A binder to this site on a bacterial DNA alkylation repair protein had to satisfy two kinds of chemistry at once. An exposed strand offered backbone groups for hydrogen bonding, while the neighbouring helices presented hydrophobic side chains among charged and polar ones, which are costly to bury without a partner.

The target sequence was: MAKTYYNLSKDDLGGLIKSRFNEERLLALVILINQYQKASDNDKKFFYEFYIDNIKYVNNWNLVDASAHYIIGAYLWDKDKEYLFKLAKSENLWERRIAMVATWYFIRKNELNLTFKIAQLLLNDKHDLIHKAVGWMLCEAGKKDEKQLIDFLNQHISQMPRTTLRYAIERFPKETRRHYILKN

The starting design, a 68-residue minibinder of three helices and two strands, was: SEEELEKLMKELKDLLEETEFKHGYFIFKDDKSLKKFKELIKKIFEVREEYPNEFEKVLFKHFGLEIN

Predicted starting complex, target first:
């Protein structure tokens, strides 16, 4: 039986990622992740570039949260991180959220430095969805190393958005959470 | 039904496991597999109209994905 070739960028999957329906874009991203994870290193580059070329369609919190660490985080793990800092400085809300959530891949591999660097860069962000993403990643980092989270909190408590703080300390005991809230 | 969505998602995952990717192309076993892929996508969205609240959960379950 002859194998059948299916061009990703011109076929149904390429159409799904560009859909005006959020659920179709989500399915496209999940298929992309599935194929990325089984691909060779050379083909992983293609899926990474496909994600980047279509990043404007990754335009809702659930799309970002499902995909950023599995594609962007995973690809850049052993590569130059400059692109993540570029995304973190973007005027586009979703690109800034992608930069923060991509660091979740690093947290899972017990590398926390990038998370704290990106979180510090985004502490002055004005958008609620960035406050939540930063707080969420800080909380995840704290699960791996509570002492580093505490050090970060003590260094930045006065400039931290209230929502970011609440998310970051969610797992702390009630009295400890109250202590940090009062200092904010 | 929700059971039908579960079945369709499992079939999609299983089909993608036998699919290779090389040089910018998905490589299906044959034309039947490519046609099945297209039919599964269509059917999933048809069934999804009936169970919109379960779509994301079922999708992530069968693809082994973690989100917040």
């Amino acid at each position: 039986m002859a194998k059948t070739y299916y061009n990703l960028s011109k076929d149904d999957l390429g159409g799904l990622i560009k859909s005006r329906f959020n659920e179709e874009r989500l399915l496209a991203l999940v298929i992309l992740i599935n194929q990325y994870q089984k691909a060779s290193d050379n083909d992983k580059k293609f899926f990474y570039e496909f994600y980047i070329d279509n990043i404007k369609y990754v335009n809702n919190w659930n799309l970002v949260d499902a995909s950023a660490h599995y594609i962007i985080g995973a690809y850049l793990w052993d590569k130059d991180k400059e692109y993540l800092f570029k995304l973190a400085k973007s005027e586009n809300l979703w690109e800034r959220r992608i930069a923060m959530v991509a660091t979740w891949y690093f947290i899972r591999k017990n590398e926390l430095n990038l998370t704290f660097k990106i979180a510090q860069l985004l502490l002055n962000d004005k958008h609620d969805l960035i406050h939540k993403a930063v707080g969420w990643m800080l909380c995840e980092a704290g699960k791996k190393d509570e002492k580093q989270l505490i050090d970060f909190l003590n260094q930045h408590i006065s400039q931290m958005p209230r929502t970011t703080l609440r998310y970051a300390i969610e797992r702390f005991p009630k009295e400890t959470r109250r202590h940090y809230i009062l200092k904010n | 039904s929700e059971e039908e969505l579960e079945k369709l998602m499992k079939e999609l995952k299983d089909l993608l496991e036998e699919t290779e990717f090389k040089h910018g192309y998905f490589i299906f076993k044959d034309d039947k597999s490519l046609k099945k892929f297209k039919e599964l996508i269509k059917k999933i969205f048809e069934v999804r109209e009936e169970y919109p609240n379960e779509f994301e959960k079922v999708l992530f379950k069968h693809f082994g994905l973690e989100i917040n």

All structures and effects described here were predicted by computation, and none was measured. In each round, substitutions were made in the parent, meaning the best binder so far, and the variant was compared with it.

Round 1 changed glutamate 18 to aspartate and glycine 24 to glutamine, and the model expected diminished binding. Binder position 18, in the first helix, lost its marginal contact with target Lys38. In the loop between the strands, Gln24 settled against target Phe46, but binder Phe26 lost its backbone hydrogen bond to target Tyr6. Replacing a flexible glycine may have pulled the adjacent strand out of position.

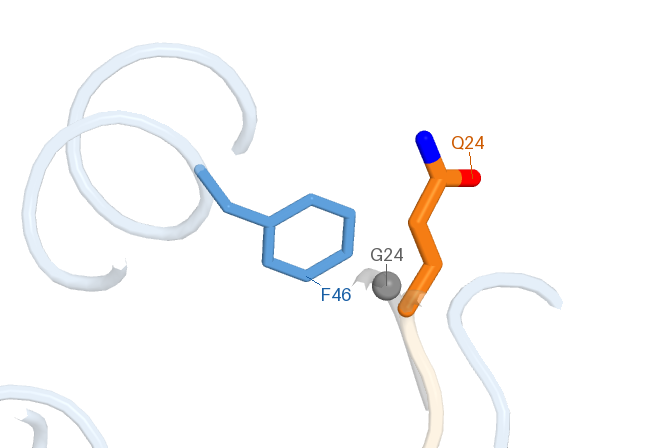
Glycine 24 to glutamine beside target Phe46, with the old side chain in gray, the new one in orange and target residues in blue. These views use one predicted model apiece and draw its polar contacts as dashes; the description keeps to bonds found in a majority of the models.

Round 2 changed leucine 12 to arginine, glycine 24 to glutamate and leucine 59 to isoleucine. Set against the parent, predicted affinity came out far behind, and no reliable complex was obtained. Binder Leu12 had lain at the edge of target Leu27 and Ile31, and Leu59, in the third helix, had rested on target Leu26, Leu27 and Val30. A charge beside this hydrophobic surface, altered branching upon it or loss of the glycine could each have been responsible.

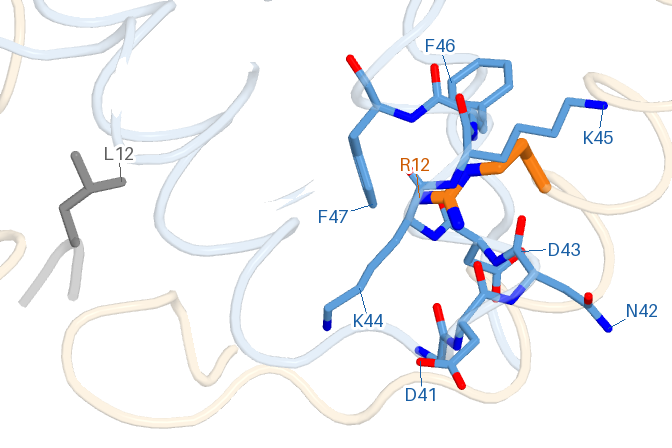
Leucine 12 to arginine, overlaid on the parent's pose, with target residues Ser40 to Phe47.

For round 3, leucine 16 to tyrosine and aspartate 30 to methionine, the net prediction was much poorer binding, with the binder's placement uncertain. Binder Leu16 had pressed against target Ile31 while its backbone bonded to target Gln35 and Lys38, a setting perhaps too tight for a phenol ring. Binder Asp30 had only grazed the target's N-terminus.

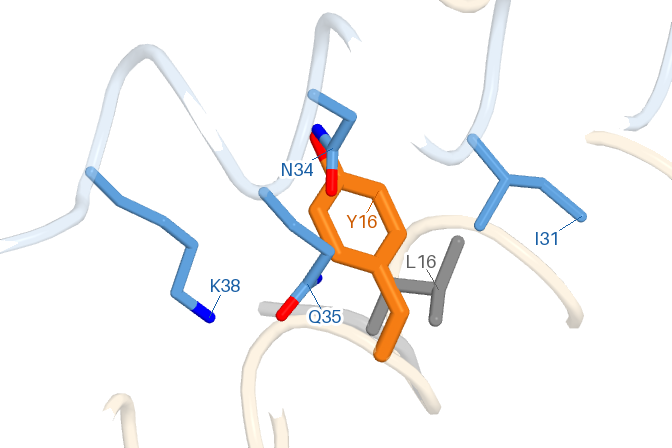
Leucine 16 to tyrosine, overlaid on the parent's pose, with target Ile31, Asn34, Gln35 and Lys38.

In round 4, the predicted effect of leucine 12 to arginine, arginine 48 to aspartate and leucine 65 to valine was to lower affinity sharply. The model found no dependable bound arrangement. Binder Arg48, in the second helix, had formed a salt bridge with target Glu23, which aspartate would be expected to repel. Valine also shortened a side chain that had reached target Val30, Ile33 and Tyr70, and the recurring Arg12 remained suspect.

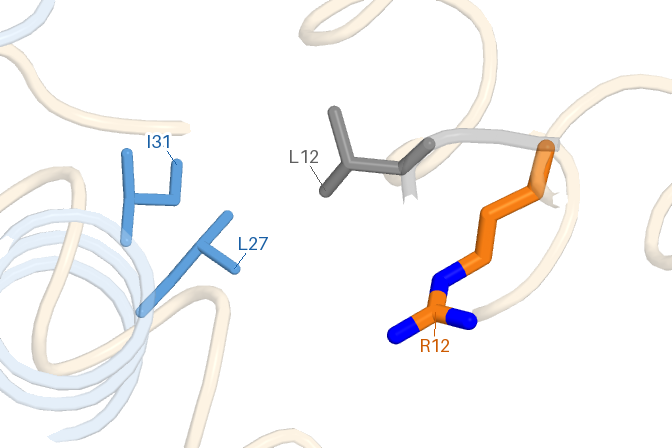
Leucine 12 to arginine, overlaid on the parent's pose, with target Leu27 and Ile31.

Given glutamate 17 to aspartate and leucine 34 to alanine in round 5, the model expected improved binding. Binder Asp17 hydrogen-bonded to target Asn34, where glutamate had bonded through its backbone to target Lys38, and binder Lys13 also engaged that asparagine. Ala34, in the second helix, kept contact with target Thr4 but gave up Tyr6. The shorter side chains may have allowed closer seating, and both were carried forward.

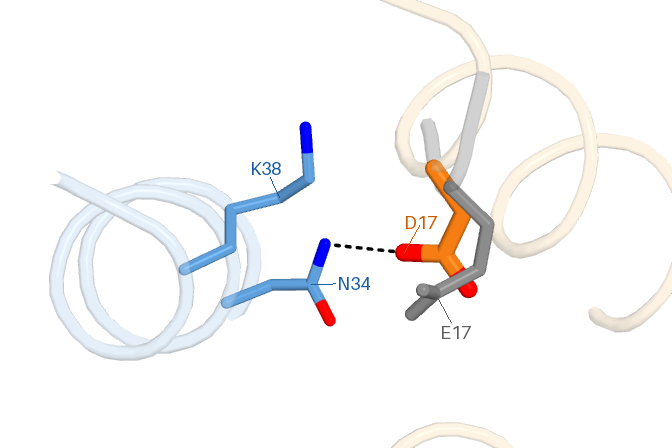
Glutamate 17 to aspartate, with target Asn34 and Lys38.

Round 6 changed phenylalanine 26 to glutamate and phenylalanine 37 to asparagine. Predicted affinity fell far behind the parent's, and the binding mode was unresolved. Binder Phe26, on the second strand, had lain among target Tyr6, Leu8, Gln35 and Phe47, while Phe37 had covered target Tyr6, Asp12 and Ile31. Polar replacements probably left this largely hydrophobic region poorly covered.

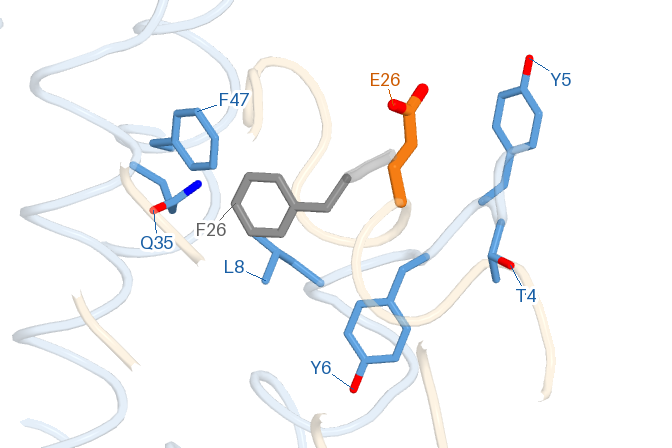
Phenylalanine 26 to glutamate, overlaid on the parent's pose, with target Thr4, Tyr5, Tyr6, Leu8, Gln35 and Phe47.

The computed result of round 7, phenylalanine 55 to glycine and phenylalanine 63 to tyrosine, was much poorer binding, without a trustworthy structure of the complex. Glycine removed a ring that had leaned on target Glu23 and may have destabilized the binder's third helix. Tyrosine added a hydroxyl near target Val30 and Asn34, whose separate effect was unknown.

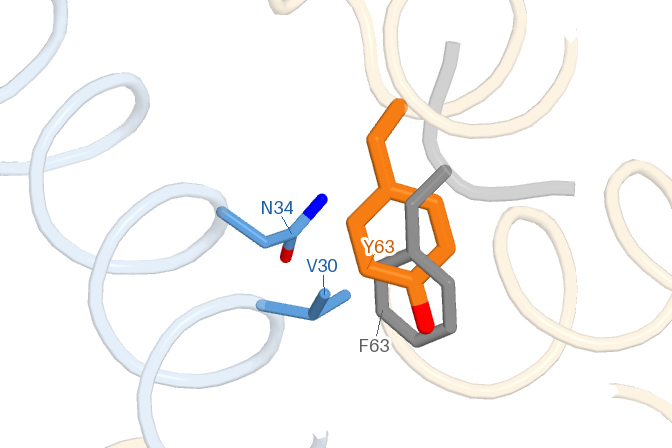
Phenylalanine 63 to tyrosine, with target Val30 and Asn34.

In round 8, phenylalanine 26 to leucine, phenylalanine 37 to tyrosine and leucine 65 to isoleucine together raised predicted affinity. Binder Leu26 kept the backbone bond to target Tyr6 and contact with Leu8 and Gln35, so a ring was evidently dispensable there. Binder Tyr37 stayed on target Tyr6 and Asp12, offering a hydroxyl suited to the carboxylate, and Ile65 added target Ala66 to the surface that leucine had covered. Binder Arg48 also gained a salt bridge to target Glu24. None could be credited alone, and all three substitutions entered the parent.

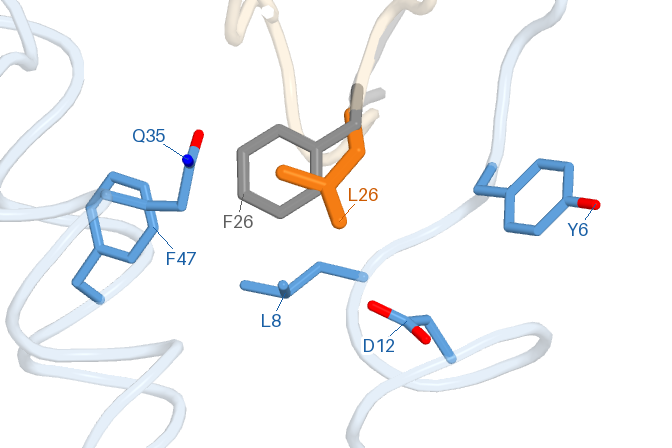
Phenylalanine 26 to leucine, with target Tyr6, Leu8, Asp12, Gln35 and Phe47.

With tyrosine 37 to leucine and phenylalanine 55 to methionine in round 9, the model expected greatly diminished binding. Binder Leu37 retained target Tyr6 but no longer reached Asp12, and binder Ala34 and Lys38 both slipped off that tyrosine. Met55 still touched target Glu23. The contacts pointed toward a need for a ring at position 37, although losing the ring at 55 may also have mattered.

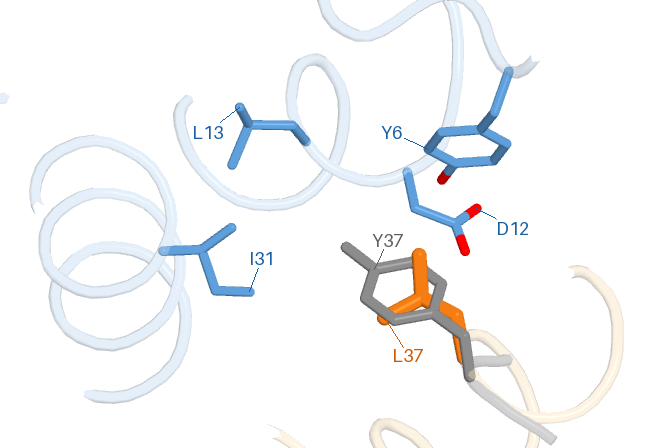
Tyrosine 37 to leucine, with target Tyr6, Asp12, Leu13 and Ile31.

Round 10 changed lysine 29 to methionine and lysine 38 to isoleucine, and modelled affinity came out far behind the parent's. Binder Met29, in a loop, gained contact with target Met1, and Ile38 moved from target Tyr6 to Leu8. Meanwhile binder Phe21, on the first strand, lost target Leu8, Asp43 and Phe46. The added hydrophobic contacts apparently did not repay the displacement of this ring.

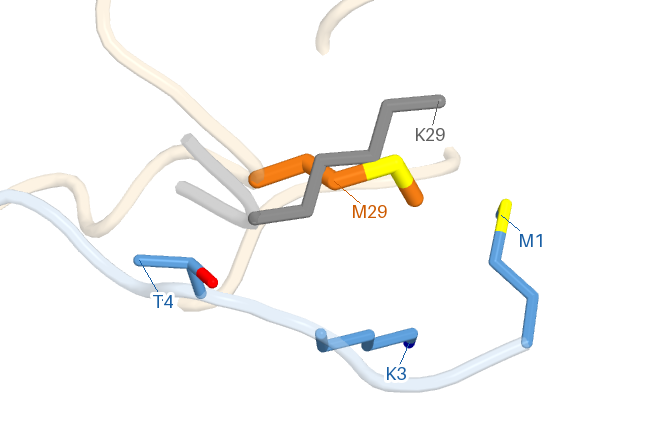
Lysine 29 to methionine, with target Met1, Lys3 and Thr4.

For round 11, glutamate 56 to leucine and leucine 59 to phenylalanine, the net prediction was much poorer binding, and the complex was not convincingly defined. Both binder positions had faced target Leu26, with Leu59 also fitted against Leu27 and Val30. Phenylalanine may have been too bulky there, and since isoleucine had also accompanied a large loss, shape seemed to matter beyond hydrophobicity.

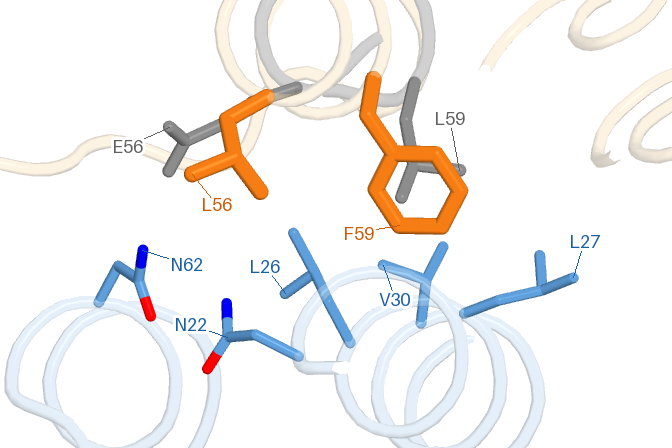
Leucine 59 to phenylalanine and glutamate 56 to leucine, with target Asn22, Leu26, Leu27, Val30 and Asn62.

In round 12, phenylalanine 55 to tyrosine and glutamate 66 to threonine left predicted affinity about unchanged, and the parent was retained. Binder Tyr55 kept a ring on target Glu23 and added a hydrogen bond to its backbone. Thr66, in the binder's tail, lost the salt bridge to target Arg108 but preserved the backbone bond to target Tyr70. The gain and loss may have cancelled, or both may have been small.

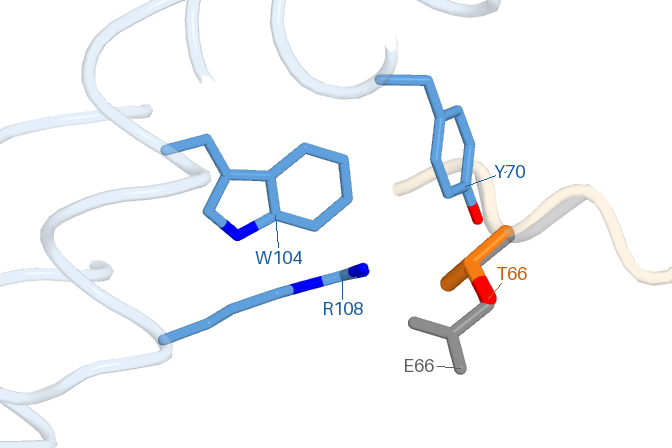
Glutamate 66 to threonine, with target Tyr70, Trp104 and Arg108.

Given aspartate 17 to glutamine and isoleucine 41 to tyrosine in round 13, the model expected essentially unaltered binding, and neither was kept. Binder Gln17 lost the hydrogen bond to target Asn34. Tyr41, in the second helix, extended contact from target Leu16 to Leu27 and Ile31 and bonded to target Asp12, while binder Leu26 lost target Leu8. There appeared to be room for a larger residue, but the pair brought no net benefit.

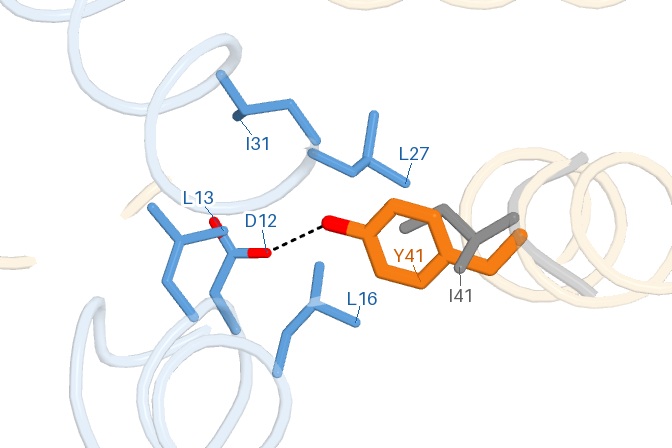
Isoleucine 41 to tyrosine, with target Asp12, Leu13, Leu16, Leu27 and Ile31.

Round 14 changed threonine 19 to valine and histidine 23 to asparagine, both in loops, and predicted affinity came out ahead of the parent's. Binder Val19 gave up a hydrogen bond to target Gln35 but kept its backbone bond to target Lys38. Asn23 bonded through its backbone to target Asp43, which histidine had only brushed, and binder Lys38 reached the backbone of target Asp11. Better loop geometry may have outweighed the loss of a salt bridge between binder Glu20 and target Lys3. Both substitutions were carried forward.

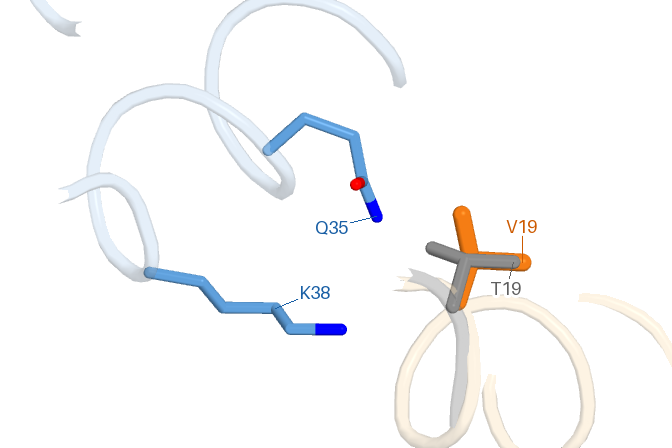
Threonine 19 to valine, with target Gln35 and Lys38.

The computed result of round 15, aspartate 30 to phenylalanine and phenylalanine 60 to leucine, was poorer binding. Binder Phe30 lost contact with target Met1, and Leu60 scarcely reached target Leu26, Val30 and Ala66, which the ring had covered. Leucine was probably too small for this patch, though binder Leu16 and Asn23 also lost backbone bonds to target Gln35 and Asp43.

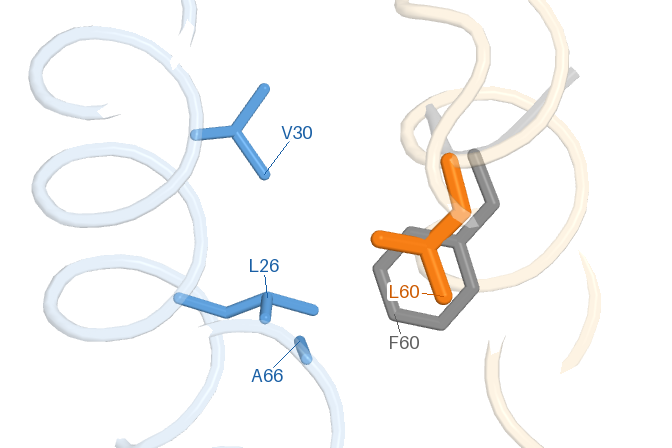
Phenylalanine 60 to leucine, with target Leu26, Val30 and Ala66.

In round 16, glutamate 56 to glutamine and glutamate 66 to aspartate kept predicted affinity about level, so the parent stood. Binder Gln56 remained on target Leu26 and added a hydrogen bond to target Asn62, while Asp66 preserved the interactions with target Tyr70 and Arg108. Both positions seemed tolerant of conservative polar replacements.

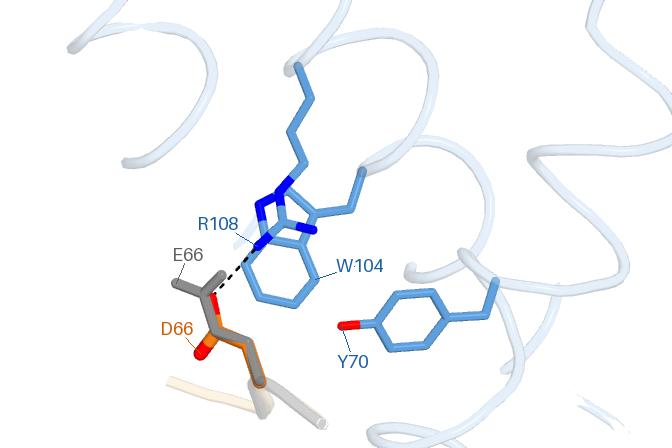
Glutamate 66 to aspartate, with target Tyr70, Trp104 and Arg108.

With phenylalanine 21 to leucine, leucine 26 to histidine and phenylalanine 28 to alanine in round 17, the model expected greatly diminished binding. Binder Leu21 abandoned target Leu8, Asp43, Phe46 and Phe47 for Lys38 and Ala39. His26 hydrogen-bonded to target Gln35, but binder positions 26 and 28 lost their backbone pairing with target Tyr6 and Thr4. The original hydrophobic side chains had probably helped hold the strands in register.

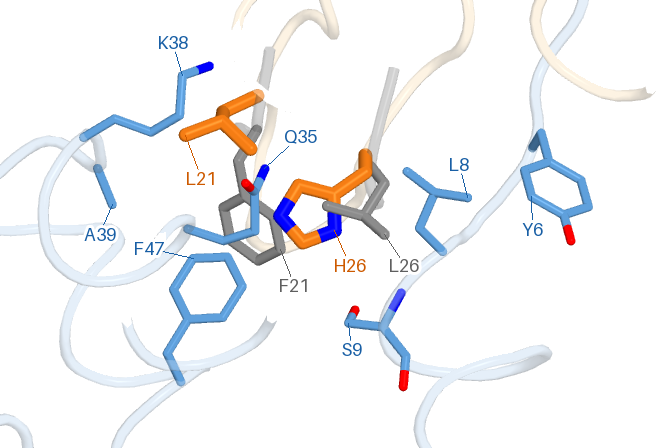
Leucine 26 to histidine and phenylalanine 21 to leucine, with target Tyr6, Leu8, Ser9, Gln35, Lys38, Ala39 and Phe47.

Round 18 changed lysine 22 to glutamate and isoleucine 67 to methionine, and predicted affinity came out roughly even with the parent's. Binder position 22 remained at the fringe of target Asp43 whichever charge it carried. Met67 added target Trp61 and Ala66 to the tail's contacts with Asn62 and Asp65. The contacts did not explain why this brought no gain, and neither substitution was kept.

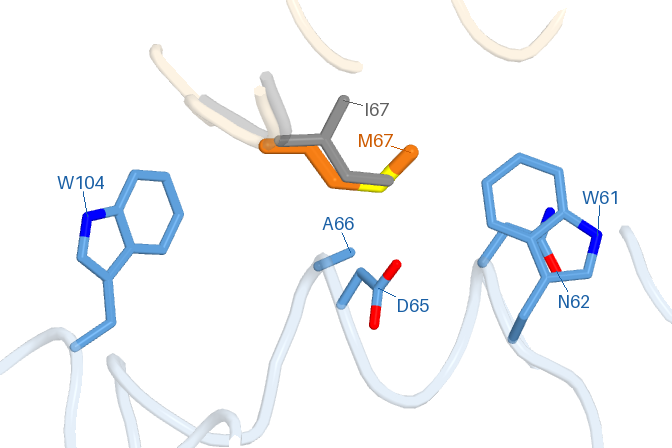
Isoleucine 67 to methionine, with target Trp61, Asn62, Asp65, Ala66 and Trp104.

The best design was therefore that of round 14, which combined Asp17, Val19, Asn23, Leu26, Ala34, Tyr37 and Ile65. Its interface was modelled with confidence, and it was predicted to bind far better than the starting design.

Its sequence was: SEEELEKLMKELKDLLDEVEFKNGYLIFKDDKSAKKYKELIKKIFEVREEYPNEFEKVLFKHFGIEIN

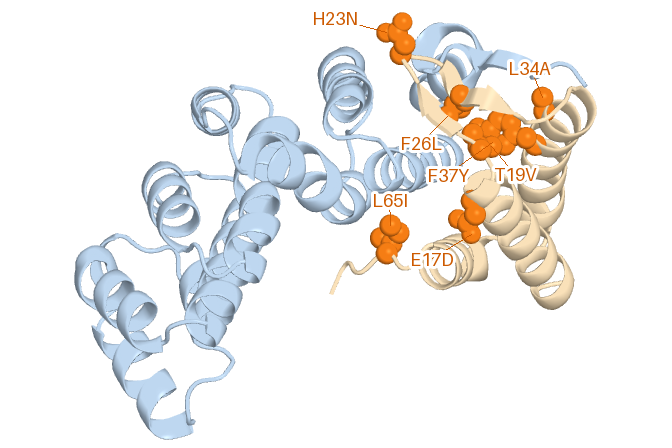
The final complex, with the target in pale blue, the binder in pale orange and side chains that differ from the start as orange spheres.

Although substitutions were always tested in groups, the predictions favored a consistent arrangement. The binder paired with target Thr4, Tyr6 and Leu8 through the backbones of Phe28, Leu26 and Gly24. Around this pairing, the favored designs had Phe21 on target Phe46 and Phe47, a hydrophobic residue at 26, a small one at 34, and an aromatic at 37 over target Tyr6 and Asp12. Binder Leu16, Phe45, Leu59, Phe60, Phe63 and Ile65 covered the target's hydrophobic helical face, while Arg48 and a ring at 55 met target Glu23. Loop backbone bonds to target Lys38 and Asp43 completed the interface, and binder positions 22, 56, 66 and 67 allowed some latitude.

The predictions disfavored variants that replaced Gly24, put a charged or polar residue at 12 or 26, reversed the charge at 48, removed rings at 21, 28, 37, 55 or 60, or reshaped the leucines at 16 and 59. On the whole, they favored preserving strand pairing and a close hydrophobic fit over adding contacts at the margins.